Target, a YCII-related domain-containing protein from Devosia sp.: MRWIAIFTNKVNTQKLREAHLQAHLEYFSAQTKITLAGSTTPHGSSASNGGVWVIKDASYEEALKICEDDPFFIAGLRQRIDLFEYKVAPKFENAV

Starting binder, a 121-residue nanobody (VHH): QVQLVESGGGLVQAGGSLRLSCAASGYTDDLHKVGWFRQAPGKEREGVAAMRLVDGSTLYADSVKGRFTISRDKGKNTVYLQMDSLKPEDTATYYCAARLLIRGTLYGPHWGQGTQVTVSS

Here is the predicted structure of the unmutated complex.
């Protein structure tokens, strides 16, 4: 089953993000089930406000645990995580 | 709404122990994770220990492993942090933090007011 995780960061967390960025990169790079990962930045801002992961071949509980074990989440950076089942239109199955 | 109240902070000599309590009240049905963060002056708030309430699994910062223990009173909405072998570098304001899980969304953390822990040499 495929999941989309949508991360919303707490405001004013650039220092916290910088402190944990290396651990975060190492963490998600080791996760074979994360098939897409990226950060988001609001238009007109230089600071990330969150990101998106796509998680493939996982149960809900497995996908939830993948999100919770992220150093960014453990550090309290994520104000909100939306974890939803993600259905991909057939044309785009190989993109994610 | 969830309300969190910490207690048990104080002054202790190095090598001593303290037990912090976090009492959760209000609407607590969706509590998913409860944990402890700390913040020393001039430093970023950092995670110390956390517990997933659904399965009781725990996580500790490397700096406190083997010294701190998070636990839960099953009969009450109270989470504890037993802090043993305290060091001066453990001096900080300790905050209880809770996360709610509602229909696939993790919210929070919700913060308590904090309790001061001071470890003297």

The site combines a helical surface with a strand. The target's helices offer hydrophobic Leu64, Phe73 and Ile74 near acidic Glu61 and Glu68, while the strand from Gln79 to Leu83 forms backbone hydrogen bonds with the binder's CDR3. CDR1 and CDR2 face the helical side.

All structures and binding changes here are computational predictions, not experimental observations. Residues are numbered sequentially along each chain, without an antibody numbering scheme. Each round is built on, and compared with, the best design so far, called the reference.

## Round 1: G104R and L106I

The G104R/L106I variant, set against the reference, is predicted to be a weaker binder. In CDR3, Arg104 keeps glycine's backbone hydrogen bond to target Leu83 and adds packing against Tyr60. Ile106, like leucine, touches target Leu64, Glu68, Phe73 and Ile81. These contacts do not explain the loss, and both mutations are dropped.

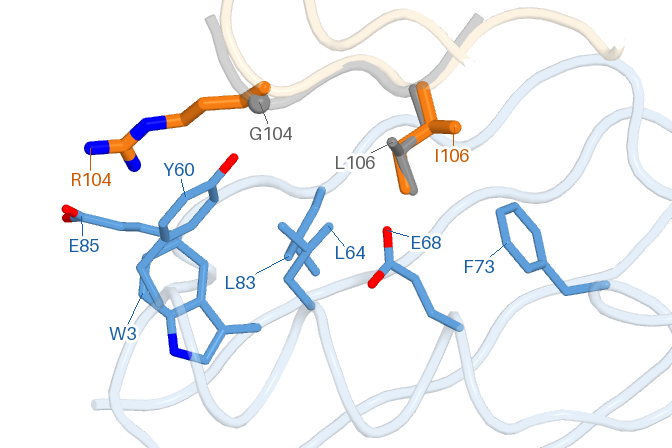
G104R and L106I near target Tyr60, Leu64, Phe73 and Leu83, with old side chains gray, new ones orange and target residues blue. In every panel, a dashed line is a polar contact in that particular model; the discussion ignores those that don't recur across predictions.

## Round 2: P109W

With P109W, predicted binding weakens sharply. Pro109 in CDR3 only grazes target Gly76 and Arg78, and the variant cannot be placed reliably on the target. Tryptophan adds bulk and frees the backbone from proline's ring, but the cause of the loss is unclear. The reference stands.

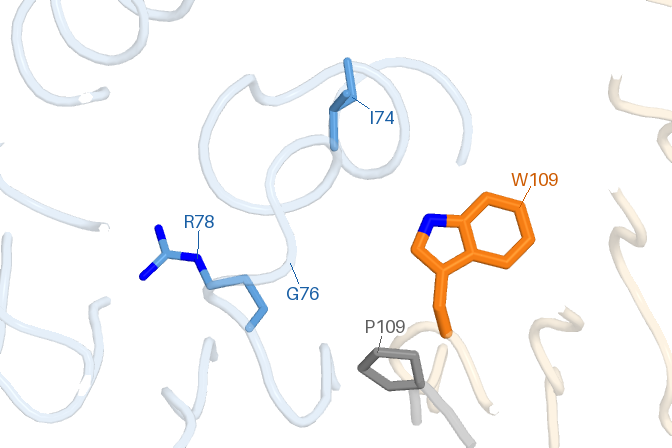
P109W beside target Ile74, Gly76 and Arg78.

## Round 3: R52H

Where R52H is made, computed affinity falls steeply. Arg52 in CDR2 forms salt bridges with target Glu61 and Glu68 and lies against the latter. The variant has no dependable binding geometry. Histidine, shorter and mostly neutral, probably cannot serve this acidic patch as arginine does, and Arg52 stays.

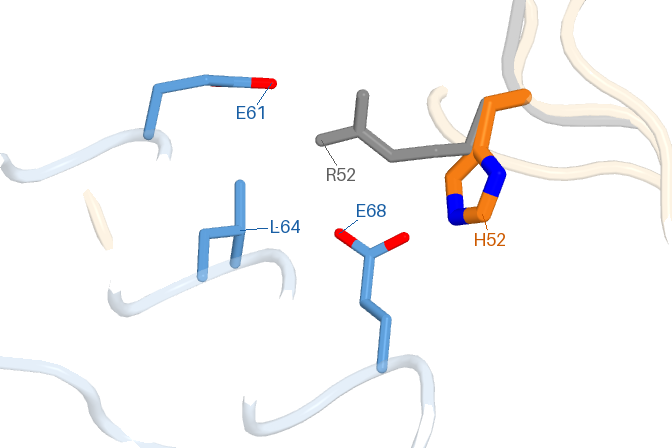
R52H, laid onto the reference pose, with target Glu61, Leu64 and Glu68.

## Round 4: K33R

With K33R in place, modelled binding is stronger than for the reference. Lys33 in CDR1 rests against target Phe73. Arginine preserves that contact and adds a salt bridge to Glu68. Both residues are positive, so the gain likely comes from arginine's reach and hydrogen-bonding geometry. K33R is carried forward.

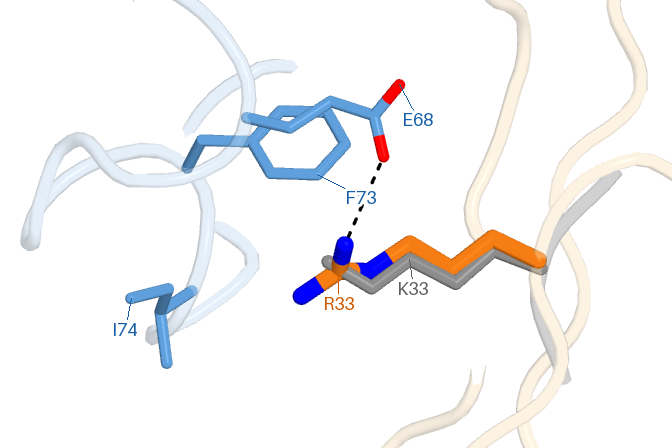
K33R with target Glu68, Phe73 and Ile74.

## Round 5: R52T

R52T leaves predicted affinity greatly diminished versus the reference. Thr52 makes no lasting contact with the target, whereas arginine pairs with Glu61 and Glu68. A small, neutral side chain appears unable to span the gap, and the mutation is discarded.

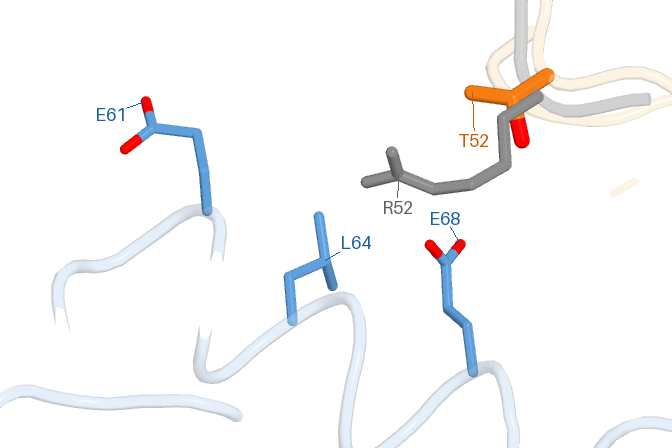
R52T with target Glu61, Leu64 and Glu68.

## Round 6: R52L and Y107V

The R52L/Y107V variant is predicted to be a far weaker binder than the reference. Its placement on the target is uncertain. Leucine cannot reproduce the salt bridges of Arg52, while Tyr107 in CDR3 only brushes target Gln79 and Arg80 to begin with. The earlier losses at position 52 make R52L a plausible cause, though Y107V may contribute. Neither is kept.

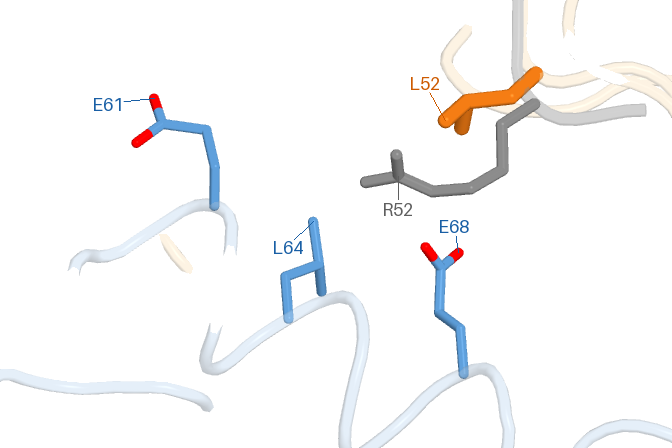
R52L with target Glu61, Leu64 and Glu68.

## Round 7: D29S and R33Y

With D29S and R33Y, computed binding holds about steady. Position 29 in CDR1 has no stable target contact either way. Tyr33 replaces arginine's salt bridge to target Glu68 with a hydrogen bond and lies against Glu68 and Phe73, suggesting that a neutral donor can serve here.

Other contacts shift too. Binder Glu44 reaches target Thr13 and Leu16, and binder Gly47 bonds to the backbone of Ala75. Binder Phe37 leaves Ala75, and Arg52 loses its Glu61 salt bridge and its packing against Glu68. The reference is unchanged.

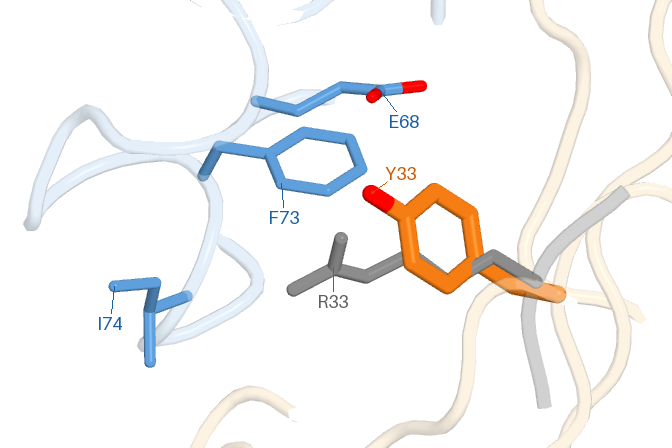
R33Y with target Glu68, Phe73 and Ile74.

## Round 8: R33Y and G104R

Where R33Y and G104R are made, predicted affinity slips. Tyr33 again hydrogen-bonds to target Glu68, and the same framework shifts recur. Arg104 retains the backbone bond to target Leu83 and gains Tyr60 packing and a Glu85 salt bridge, but binder Arg52 and Leu106 stop packing against Glu68.

G104R now appears in two losing pairs, which casts suspicion on it without isolating it. New contacts evidently do not guarantee a gain, and the pair is dropped.

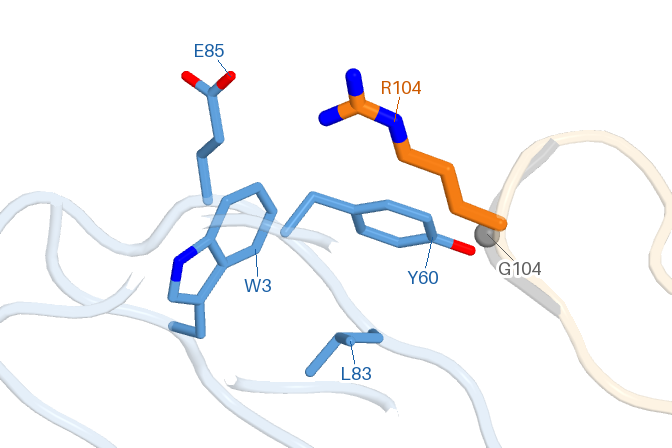
G104R with target Trp3, Tyr60, Leu83 and Glu85.

## Round 9: G104A and T105Y

With G104A and T105Y in place, modelled binding is far weaker than for the reference. Gly104 bonds to the backbone of target Leu83, while Thr105 touches Arg80 and hydrogen-bonds to Asp82. The variant yields no trustworthy complex. Larger side chains may disturb this pairing with the strand, but either mutation could be responsible. Both are set aside.

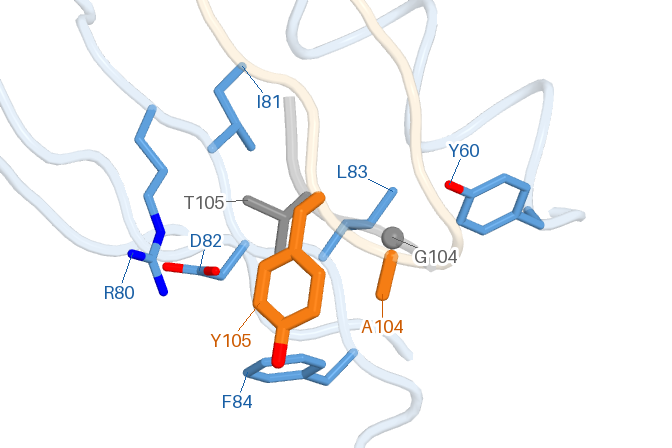
G104A and T105Y along target Arg80, Ile81, Asp82 and Leu83.

## Round 10: R52N

R52N leaves computed affinity diminished versus the reference. Asn52 makes only glancing contact with target Glu68, and the salt bridges are gone. The penalty is smaller than with histidine or threonine, but a short amide still seems to lack the needed reach and charge. Arg52 remains.

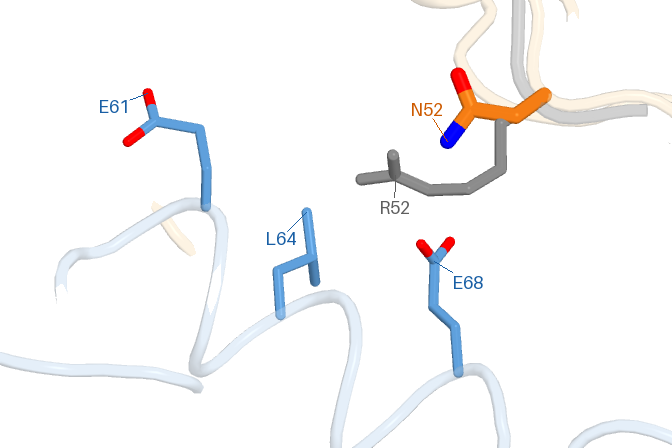
R52N with target Glu61, Leu64 and Glu68.

## Round 11: P109W

The P109W variant, set against the current reference, is predicted to be a stronger binder. Pro109 skims target Lys10, Gly76 and Arg78, whereas Trp109 holds no steady contact. Elsewhere, binder Arg99 gains a hydrogen bond to the backbone of target Gln79, and binder Phe37 loses contact with Ala75 and Gly76.

The benefit may be indirect, through a change in how CDR3 sits. Only K33R distinguishes this variant from that of round 2, and the contacts do not explain the reversal. P109W joins the reference.

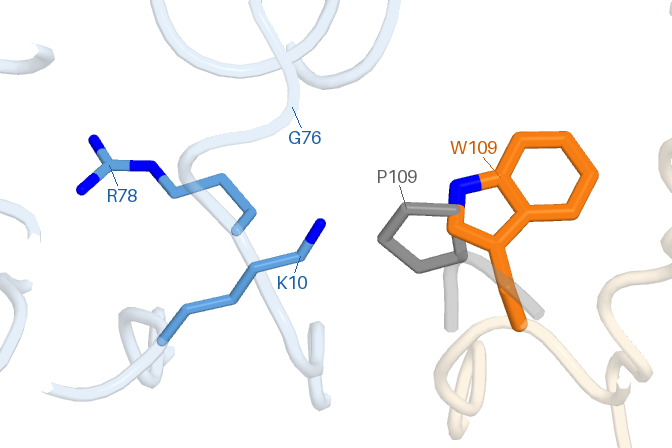
P109W with target Lys10, Gly76 and Arg78.

## Round 12: H32Q and T105W

With H32Q and T105W, predicted binding weakens greatly. In the reference, His32 in CDR1 hydrogen-bonds to target Glu68, and Thr105 engages Arg80 and Asp82. No reliable pose emerges for the variant. As in round 9, an aromatic residue at position 105 may fit the strand poorly, though neither round tests that alone. Both mutations are rejected.

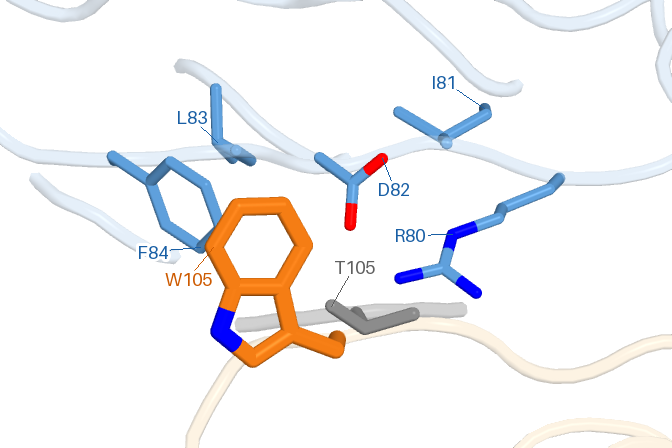
T105W, laid onto the reference pose, with target Arg80, Asp82 and Phe84.

## Round 13: L59W

Where L59W is made, modelled affinity drops sharply. Leu59 in CDR2 makes a hydrophobic contact with target Ile74, while tryptophan finds no stable partner. The large, rigid ring probably cannot settle where leucine does, so Leu59 is retained.

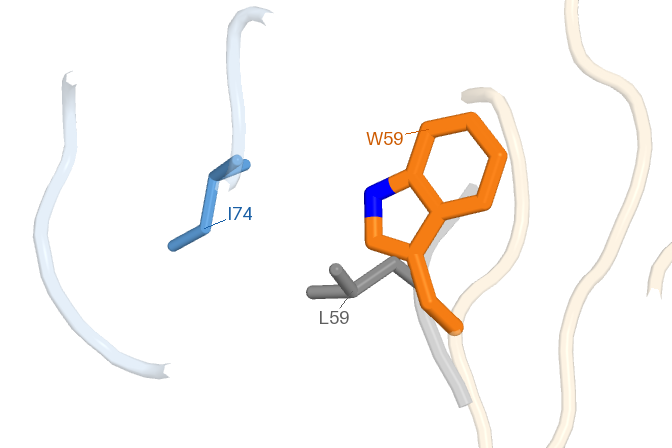
L59W beside target Ile74.

## Round 14: V54I and R99Q

With V54I and R99Q in place, predicted binding is stronger than for the reference. In CDR2, Val54 scarcely meets target Glu61, and Ile54 has no persistent contact. In CDR3, Gln99 stays against target Phe73 and hydrogen-bonds to its backbone, replacing arginine's bonds to the backbone of Arg78 and Gln79.

Binder Arg33 leaves Phe73 and gains a salt bridge to target Asp69 and a bond to the Glu68 backbone, while Arg52 loses its Glu61 salt bridge. This reorganized polar network may explain the gain, but neither mutation can be credited alone. Both are carried forward.

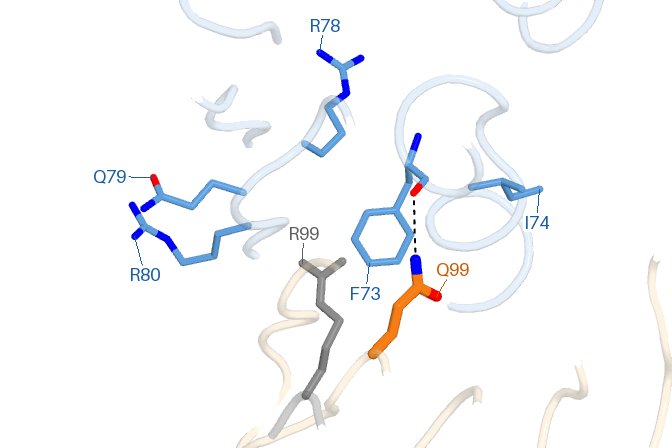
R99Q with target Phe73, Arg78 and Gln79.

## Round 15: R33E

R33E leaves expected affinity greatly diminished versus the reference. Arg33 forms salt bridges with target Glu68 and Asp69, and the variant cannot be positioned with confidence. Glutamate likely turns attraction into repulsion and removes a hydrogen-bond donor. Arg33 stays.

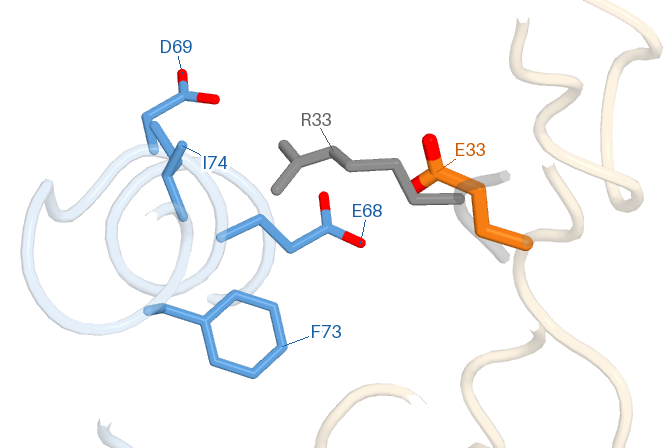
R33E with target Glu68, Asp69 and Phe73.

## Round 16: L59F and L106G

The L59F/L106G variant is predicted to be a far weaker binder than the reference. Leu59 covers target Ile74, and Leu106 nestles among Leu64, Glu68, Phe73 and Ile81. The variant has no convincing bound arrangement. Glycine removes a central hydrophobic side chain, which is probably costly, but phenylalanine at position 59 may also fit poorly. Neither is adopted.

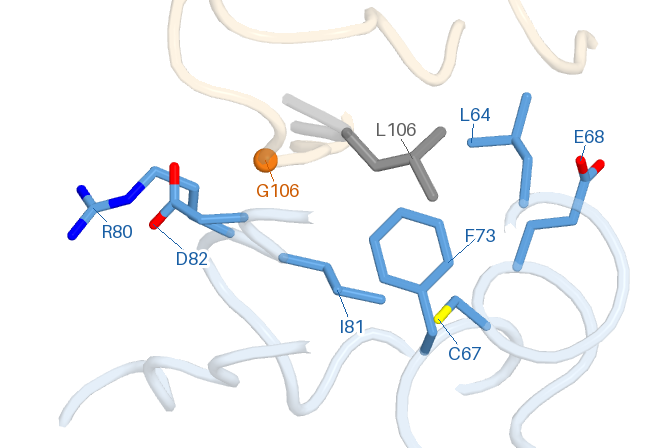
L106G, laid onto the reference pose, with target Leu64, Glu68, Phe73 and Ile81.

## Final design

The best design comes from round 14 and carries K33R, V54I, R99Q and P109W. It is predicted to bind far better than the starting nanobody, and its interface is modelled with confidence.

Final sequence: QVQLVESGGGLVQAGGSLRLSCAASGYTDDLHRVGWFRQAPGKEREGVAAMRLIDGSTLYADSVKGRFTISRDKGKNTVYLQMDSLKPEDTATYYCAAQLLIRGTLYGWHWGQGTQVTVSS

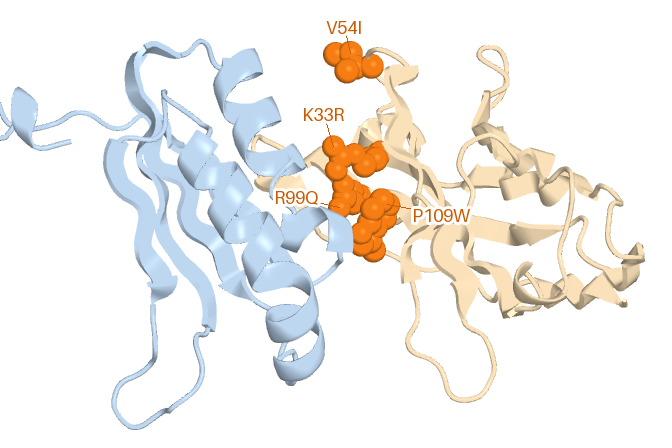
The final complex, with the target pale blue, the binder pale orange and the mutated side chains as orange spheres.

## What the target wants

The predictions favor hydrogen-bond donors and positive charge around target Glu68, supplied by binder His32, Arg33 and Arg52. Arginine outperforms every alternative tried at position 52, although its salt bridge to Glu61 appears dispensable. At position 33, arginine beats lysine, tyrosine is tolerated alongside D29S, and glutamate is strongly disfavored.

On the hydrophobic surface, the favored design places aliphatic side chains: binder Leu59 on target Ile74, Leu101 on Leu64, and Leu106 between the helices and the strand. Binder Leu106 and Gly108 hold that strand through backbone bonds, with small, polar Thr105 bonding to target Asp82. Binder Gln99 and Trp109 bond to the backbone of target Phe73 and Ile74, respectively, though tryptophan helps only once K33R is present.

The predictions argue against shorter, neutral residues at binder position 52, negative charge at 33 and tryptophan at 59. Less certainly, because the evidence comes from paired mutations, they also disfavor enlarging Gly104 or Thr105 and replacing Leu106.